Scientist: How does an antibody grip a surface where greasy side chains sit among charged ones? The target is a helix-turn-helix domain-containing protein from Ktedonobacterales.

Target: MSQRRSDVVLAPVMQSGDVPLLLLTITQAAQRLNVSRSLLYDLVLSGEMVSIKIKKARRIPVAELEAFIQKQLQGGKDDE

Starting antibody Fv: VH: EVQLVESGGGLVQPGGSLRLSCAASGYTLSKYGIHWVRQAPGKGLEWVGYNHADADVSNYNEKFKGRFTISSDKSKNTAYLQMNSLRAEDTAVYYCSRLRPLRGIAYWGQGTLVTVSS VL: DIQMTQSPSSLSASVGDRVTITCRASQAIGTNLAWYQQKPGKAPKLLIYSASRLQTGVPSRFSGSGSGTDFTLTISSLQPEDFATYYCQEDYSDAYTFGQGTKVEIK

Folding the sequences together gives this model.
Amino acid sequence: MSQRRSDVVLAPVMQSGDVPLLLLTITQAAQRLNVSRSLLYDLVLSGEMVSIKIKKARRIPVAELEAFIQKQLQGGKDDE
Amino acid sequence: EVQLVESGGGLVQPGGSLRLSCAASGYTLSKYGIHWVRQAPGKGLEWVGYNHADADVSNYNEKFKGRFTISSDKSKNTAYLQMNSLRAEDTAVYYCSRLRPLRGIAYWGQGTLVTVSS
Amino acid sequence: DIQMTQSPSSLSASVGDRVTITCRASQAIGTNLAWYQQKPGKAPKLLIYSASRLQTGVPSRFSGSGSGTDFTLTISSLQPEDFATYYCQEDYSDAYTFGQGTKVEIK
């Protein structure tokens, strides 16, 4: 029997109204990961977490949060 | 290797100002922010603040009531802690440090001593 | 802001003893907690991150446990080089609050 280990599916982040968000702000992403905003800035700006710029607004795809969590479950590597 | 080196500590009178520097090597300040932590003699560690040069974001311990400002100069790969209106209780060793996301603060400078005394 | 309370403030123990230090957060912080060791005149050294993960190069006699509000650092067999002060720190909020420290003295 194999155990499913890396399938992470996040509940949608909802604005006022019923349409789930596909892209998160830094603050929303930090809330979803349960971490500080400062830590999220380090993740994104170091390139450890993929983000998209739309004009000057930085956004994080929900799929990237899911991929990042899966990578952490497989044992991330330390900095040199 | 990642290294952080503080400088600029010294003796200053109450009400004075002092700017500390944190020279980073082995990475760029455009990737990771700098934390400042202080420790008064015989006391515990106290977080002072954080700045990320590229995000243009700073967060501060409210205890300092806007007296401290953290900034950086990417061209010199150096962070700064500007301290104004210094008081005797600001006497401490000041460390700069870098957090590894989700993996704690593994990189610390050696510290620089600030003494606020008449 | 989150308060972090360590206990005890100090303790004395013999080489070979099991030492336990606790840290309590004033609100739930998940596993967003780190432990540091500091020797006199030196910068702090990271021991444990994410409440229970051992930092590379730290001896396996050190371990961490807990989640939510209550956390524990354990040294399974105290060594002479473990004389130091130990700090917890929350990295959940943007305040990054440290505990007050626990001084461990070797008898």

Colleague: It has to cover the hydrophobic groups while giving their polar neighbours partners. The target's helices present L39, Y41, L43, L45 and F68 alongside R37, S38 and D42, and its loops add N34 to S36 and several acids. All structures and binding effects here are computed, not measured in a laboratory. Numbering runs sequentially along each chain, and each variant is compared with the template, the best design so far.

Scientist: Is heavy-chain G33F harmful or helpful?

Colleague: Very harmful, the prediction says. G33, in CDR-H1, hydrogen-bonds through its backbone to the target's D42. With phenylalanine, no reliable binding arrangement emerges. Such a close backbone approach probably leaves no room for a ring.

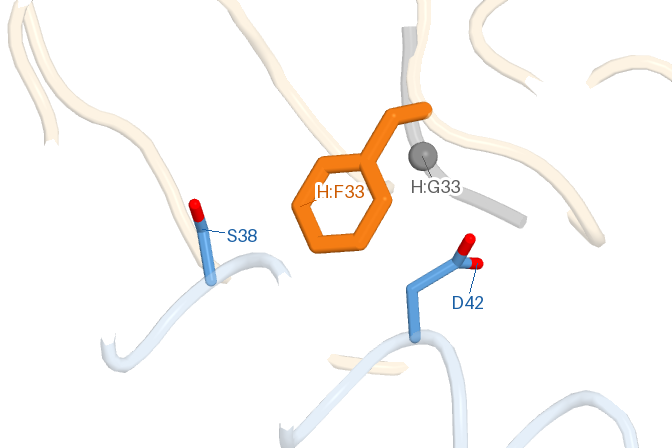
Heavy-chain G33F beside target S38 and D42, with the old side chain gray, the new one orange and target residues blue. Each close-up shows one of several predicted models, with close polar atoms joined by dashes; the description keeps to bonds found in a majority of the models.

Scientist: Could heavy-chain G33D/R98A cost the binder some of its grip?

Colleague: Yes, the predicted grip loosens sharply, and the complex is uncertain. Aspartate may crowd and repel the target's D42, while alanine removes a CDR-H3 positive charge that grazes the target's D79. Either could contribute.

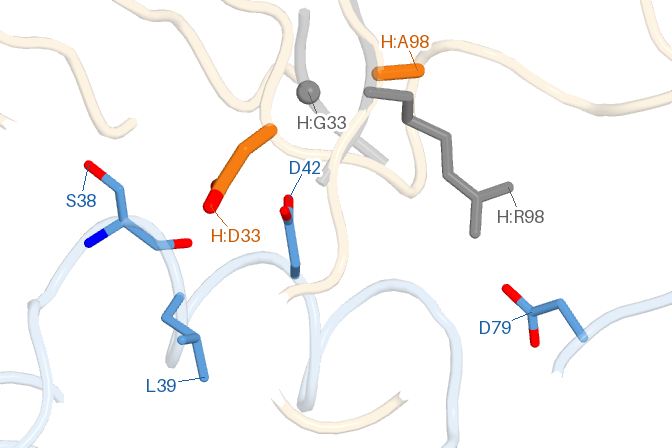
Heavy-chain G33D/R98A overlaid on the template's pose, with target S38, L39, D42 and D79.

Scientist: If heavy-chain L99Y and light-chain N32L were made together, would binding suffer?

Colleague: Yes, predicted binding suffers. L99 in CDR-H3 rests against the target's L39, and N32 in CDR-L1 hydrogen-bonds to the backbone of the target's N34. A leucine side chain cannot make that bond, but with two replacements and no dependable pose, the cause stays open.

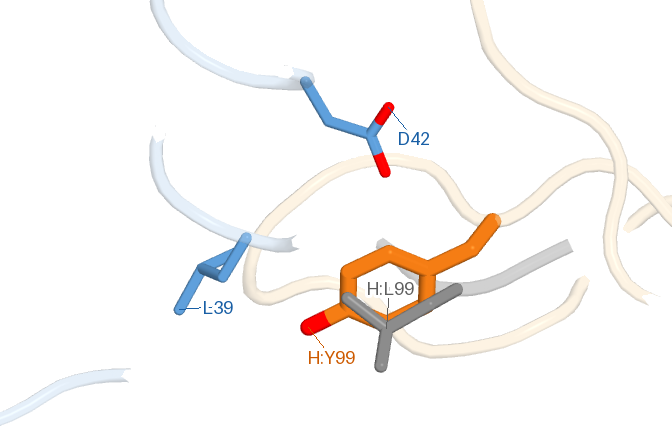
Heavy-chain L99Y with target L39 and D42.

Scientist: What does light-chain Y92R do to the strength of the complex?

Colleague: It strengthens the modelled complex and becomes the template. In CDR-L3, tyrosine lies against the target's N34, hydrogen-bonds to it and pairs backbone to backbone with S36. Arginine keeps all that, and adds both contact with the target's V35 and a hydrogen bond to its backbone. That long, flexible donor seems to suit the loop, although heavy-chain L99 slips away from the target's L39.

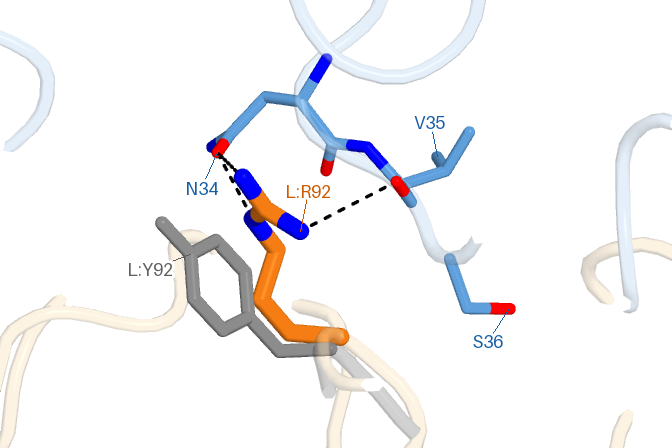
Light-chain Y92R with target N34, V35 and S36.

Scientist: I'm deciding whether to order light-chain D94S. Does it bind better or worse than the template?

Colleague: Far worse, by prediction. D94, also in CDR-L3, forms a salt bridge with the target's R37 and hydrogen-bonds to the backbone of R37 and S38. Serine is shorter and uncharged, and yields no convincing pose. Polarity alone seems insufficient here.

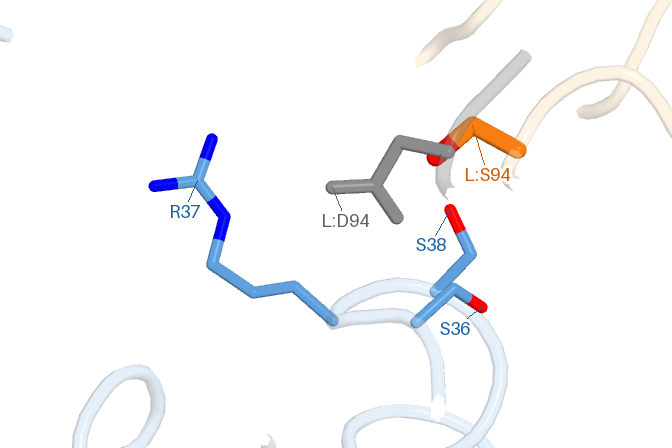
Light-chain D94S with target S36, R37 and S38.

Scientist: Does heavy-chain D54N with light-chain S93M help or harm?

Colleague: It harms predicted binding greatly, leaving the docking unresolved. D54 in CDR-H2 only brushes the target's L45, and S93 in CDR-L3 only brushes its S36. One replacement removes a charge and the other adds bulk, but such faint contacts don't explain the drop.

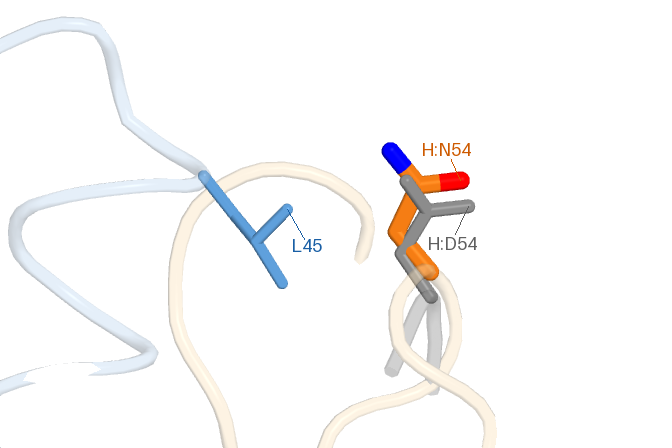
Heavy-chain D54N with target L45.

Scientist: Could light-chain Y49W/D94F loosen the grip?

Colleague: Yes, the computed grip is far weaker, with no trustworthy pose. Y49 is a framework residue just within reach of the target's D78. Phenylalanine at 94 cannot supply the salt bridge to the target's R37, which makes it the likelier cause, though tryptophan may contribute.

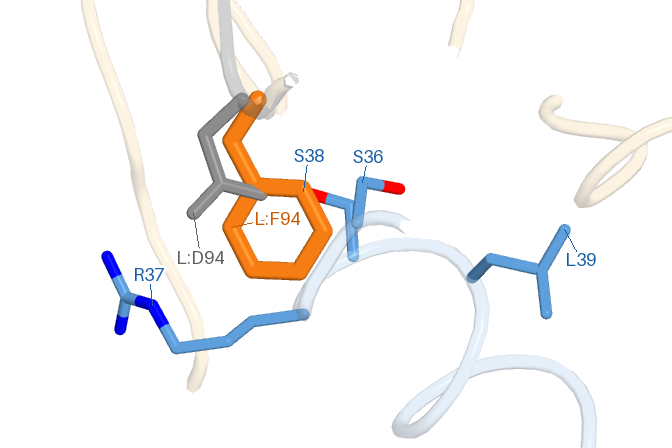
Light-chain D94F overlaid on the template's pose, with target S36, R37, S38 and L39.

Scientist: Would binding suffer with heavy-chain D54E/L99R?

Colleague: No, it is predicted to improve, and both replacements join the template. Glutamate keeps the charge at 54 and reaches far enough to settle against the target's L45. At 99, where leucine now only skims the target's L39 and D42, arginine lies against L39. Its positive charge may also suit this acidic neighbourhood, though no salt bridge appears. Heavy-chain N59 loses its hydrogen bond to the target's S38, and heavy-chain L102 its contact with L39. Neither replacement can take sole credit.

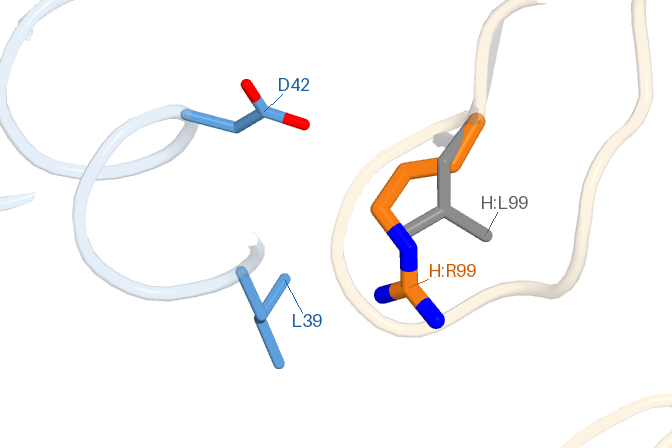
Heavy-chain L99R with target L39 and D42.

Scientist: How does heavy-chain P101L/L102M affect the strength of the complex?

Colleague: It strengthens the predicted complex, so this pair enters the template too. Both sit in CDR-H3. Proline at 101 contacts the target's L43, whereas leucine reaches D42, L43 and E48. At 102, leucine meets the target's F68 and Q72, whereas methionine spans L39, L43 and F68. Together they plausibly cover the hydrophobic patch better. Heavy-chain Y32 also gains contact with the target's E80, while heavy-chain R100 loses its salt bridge to D78 and light-chain Y96 fits less closely against S38.

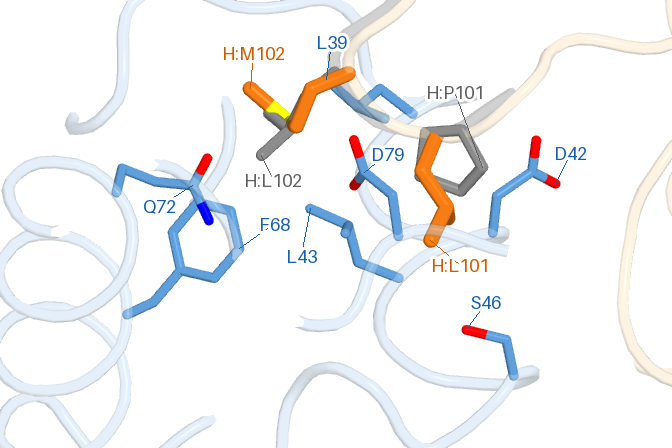
Heavy-chain P101L/L102M with target residues including L39, D42, L43 and F68.

Scientist: Suppose I order heavy-chain H35L with light-chain D94Y. Better or worse than the template?

Colleague: Much worse in the prediction, with no settled arrangement. H35 in CDR-H1 makes only glancing contact with the target's S38, so leucine's effect is unclear. Tyrosine at 94 offers a hydroxyl but no negative charge for the target's R37, which fits the serine result.

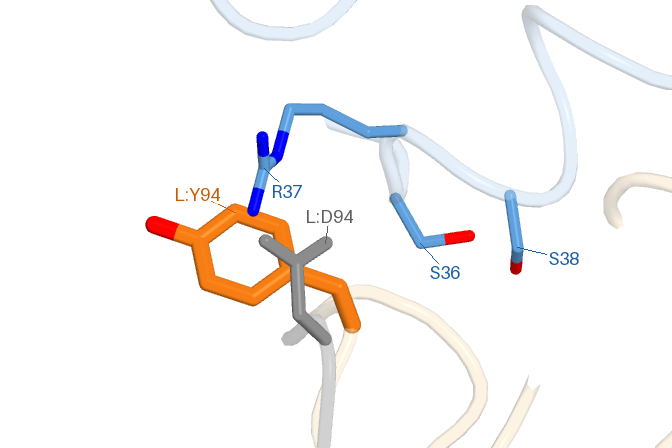
Light-chain D94Y overlaid on the template's pose, with target S36, R37 and S38.

Scientist: Is heavy-chain Y32R/A55H helpful or harmful?

Colleague: Harmful, according to the model. Y32 in CDR-H1 lies against the target's D42, S46 and E80. Arginine keeps D42 and forms salt bridges with E48 and D79, but leaves S46 and E80. In CDR-H2, A55 nestles against the target's Y41, whereas histidine merely grazes L45 and R58.

Heavy-chain Y50 and V57 gain contacts, but heavy-chain K31 and H52 lose the target's S46 and Y41 respectively, and heavy-chain R98 loses its salt bridge to E80. The new charge pairs apparently don't repay the disruption.

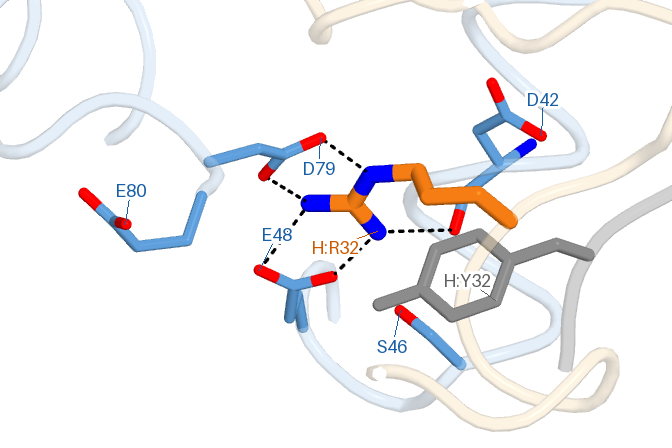
Heavy-chain Y32R with target D42, S46, E48, D79 and E80.

Scientist: Could heavy-chain A55W/R103N cost some grip?

Colleague: Yes, a great deal of the predicted grip. Tryptophan extends alanine's contact with the target's Y41 to I26, V44, L45 and R58, and hydrogen-bonds to the Y41 backbone. In CDR-H3, R103 has no lasting partner, and asparagine only brushes the target's D78. Meanwhile heavy-chain K31 and Y32 lose the target's S46 and E80 respectively, and heavy-chain Y50 loses its bond to the S38 backbone. The large ring may displace its neighbours, or the lost positive charge may matter. More contact at one position need not improve the whole interface.

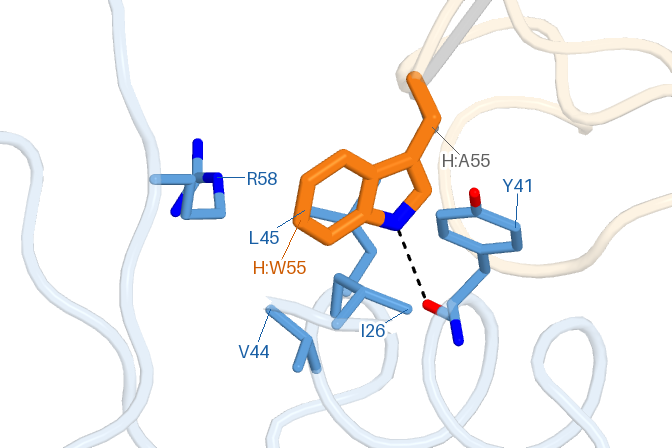
Heavy-chain A55W with target I26, Y41, V44, L45 and R58.

Scientist: If heavy-chain Y107G and light-chain D94L were combined, would binding suffer?

Colleague: Yes, severely in the prediction, and the pose is indeterminate. Y107 in CDR-H3 hardly reaches the target's E80, though glycine could loosen the loop. Leucine at 94 resembles aspartate in shape but offers the target's R37 neither the salt bridge nor the side-chain hydrogen bond.

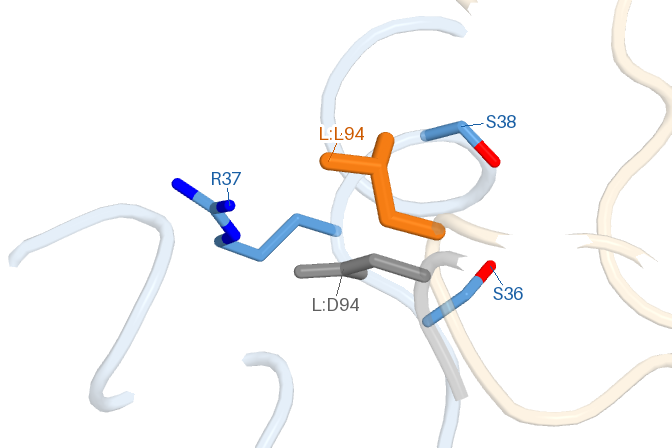
Light-chain D94L overlaid on the template's pose, with target S36, R37 and S38.

Scientist: What does heavy-chain S30V do to the complex's strength?

Colleague: Nothing notable is predicted, so the template keeps serine. Both residues make only marginal contact with the target's L45. This CDR-H1 position seems too peripheral for added hydrophobicity to pay.

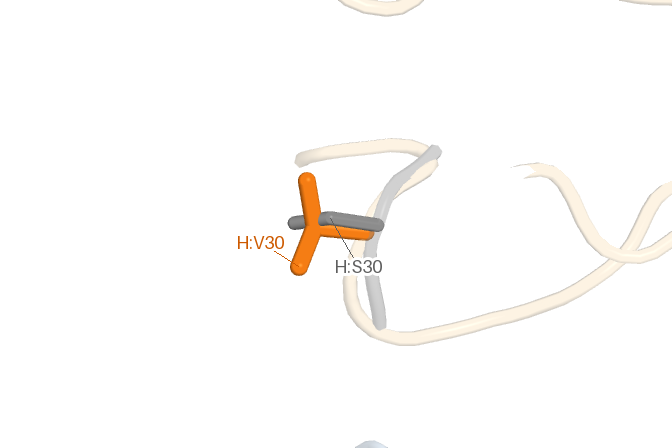
Heavy-chain S30V, with no target residue close enough to be drawn.

Scientist: And if I order heavy-chain S30G/G33E, does it bind better or worse than the template?

Colleague: Far worse, as computed, with no credible pose. Glycine at 30 removes little contact, though it may add flexibility. Glutamate at 33 brings bulk and negative charge to where the backbone meets the target's D42. Crowding would fit all the replacements tried there.

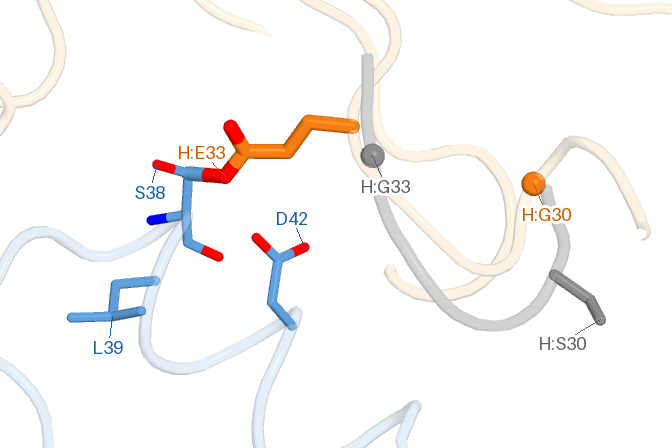
Heavy-chain S30G/G33E with target S38, L39 and D42.

Scientist: Which design comes out best overall?

Colleague: The one carrying heavy-chain D54E/L99R/P101L/L102M and light-chain Y92R. It is predicted to bind far better than the starting antibody, with moderate confidence in the interface.

Its sequence: VH: EVQLVESGGGLVQPGGSLRLSCAASGYTLSKYGIHWVRQAPGKGLEWVGYNHAEADVSNYNEKFKGRFTISSDKSKNTAYLQMNSLRAEDTAVYYCSRRRLMRGIAYWGQGTLVTVSS VL: DIQMTQSPSSLSASVGDRVTITCRASQAIGTNLAWYQQKPGKAPKLLIYSASRLQTGVPSRFSGSGSGTDFTLTISSLQPEDFATYYCQEDRSDAYTFGQGTKVEIK

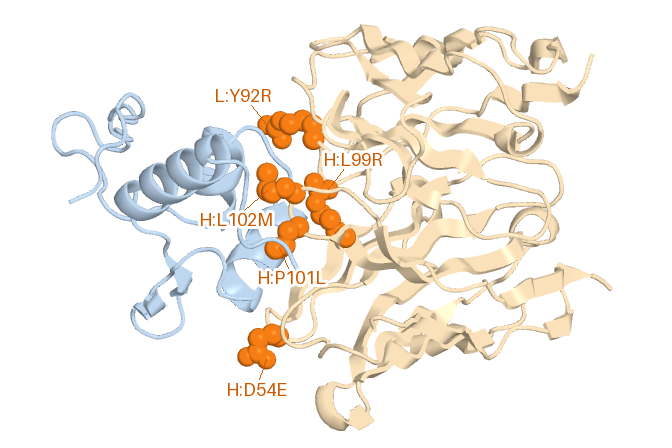
The whole final complex, with the target pale blue, the binder pale orange and side chains that differ from the start as orange spheres.

Scientist: So what does this target want from a binder?

Colleague: The predictions favor a polar light-chain hold: aspartate at 94 for the target's R37, arginine at 92 for its N34 to S36 loop, and N32 and Y96 supplying further hydrogen bonds.

On the heavy chain, they favor glycine at 33, which joins Y50 in bonding to the target's D42, and flexible hydrophobic side chains, leucine at 101 and methionine at 102, over the target's L39, L43 and F68. They also favor the long side chains of heavy-chain E54 and R99, against the target's L45 and L39, though those are assessed only as a pair.

They argue against removing the charge at light-chain 94 or enlarging heavy-chain 33. More tentatively, they discourage large rings at heavy-chain 55, and new contacts that come at the expense of existing ones.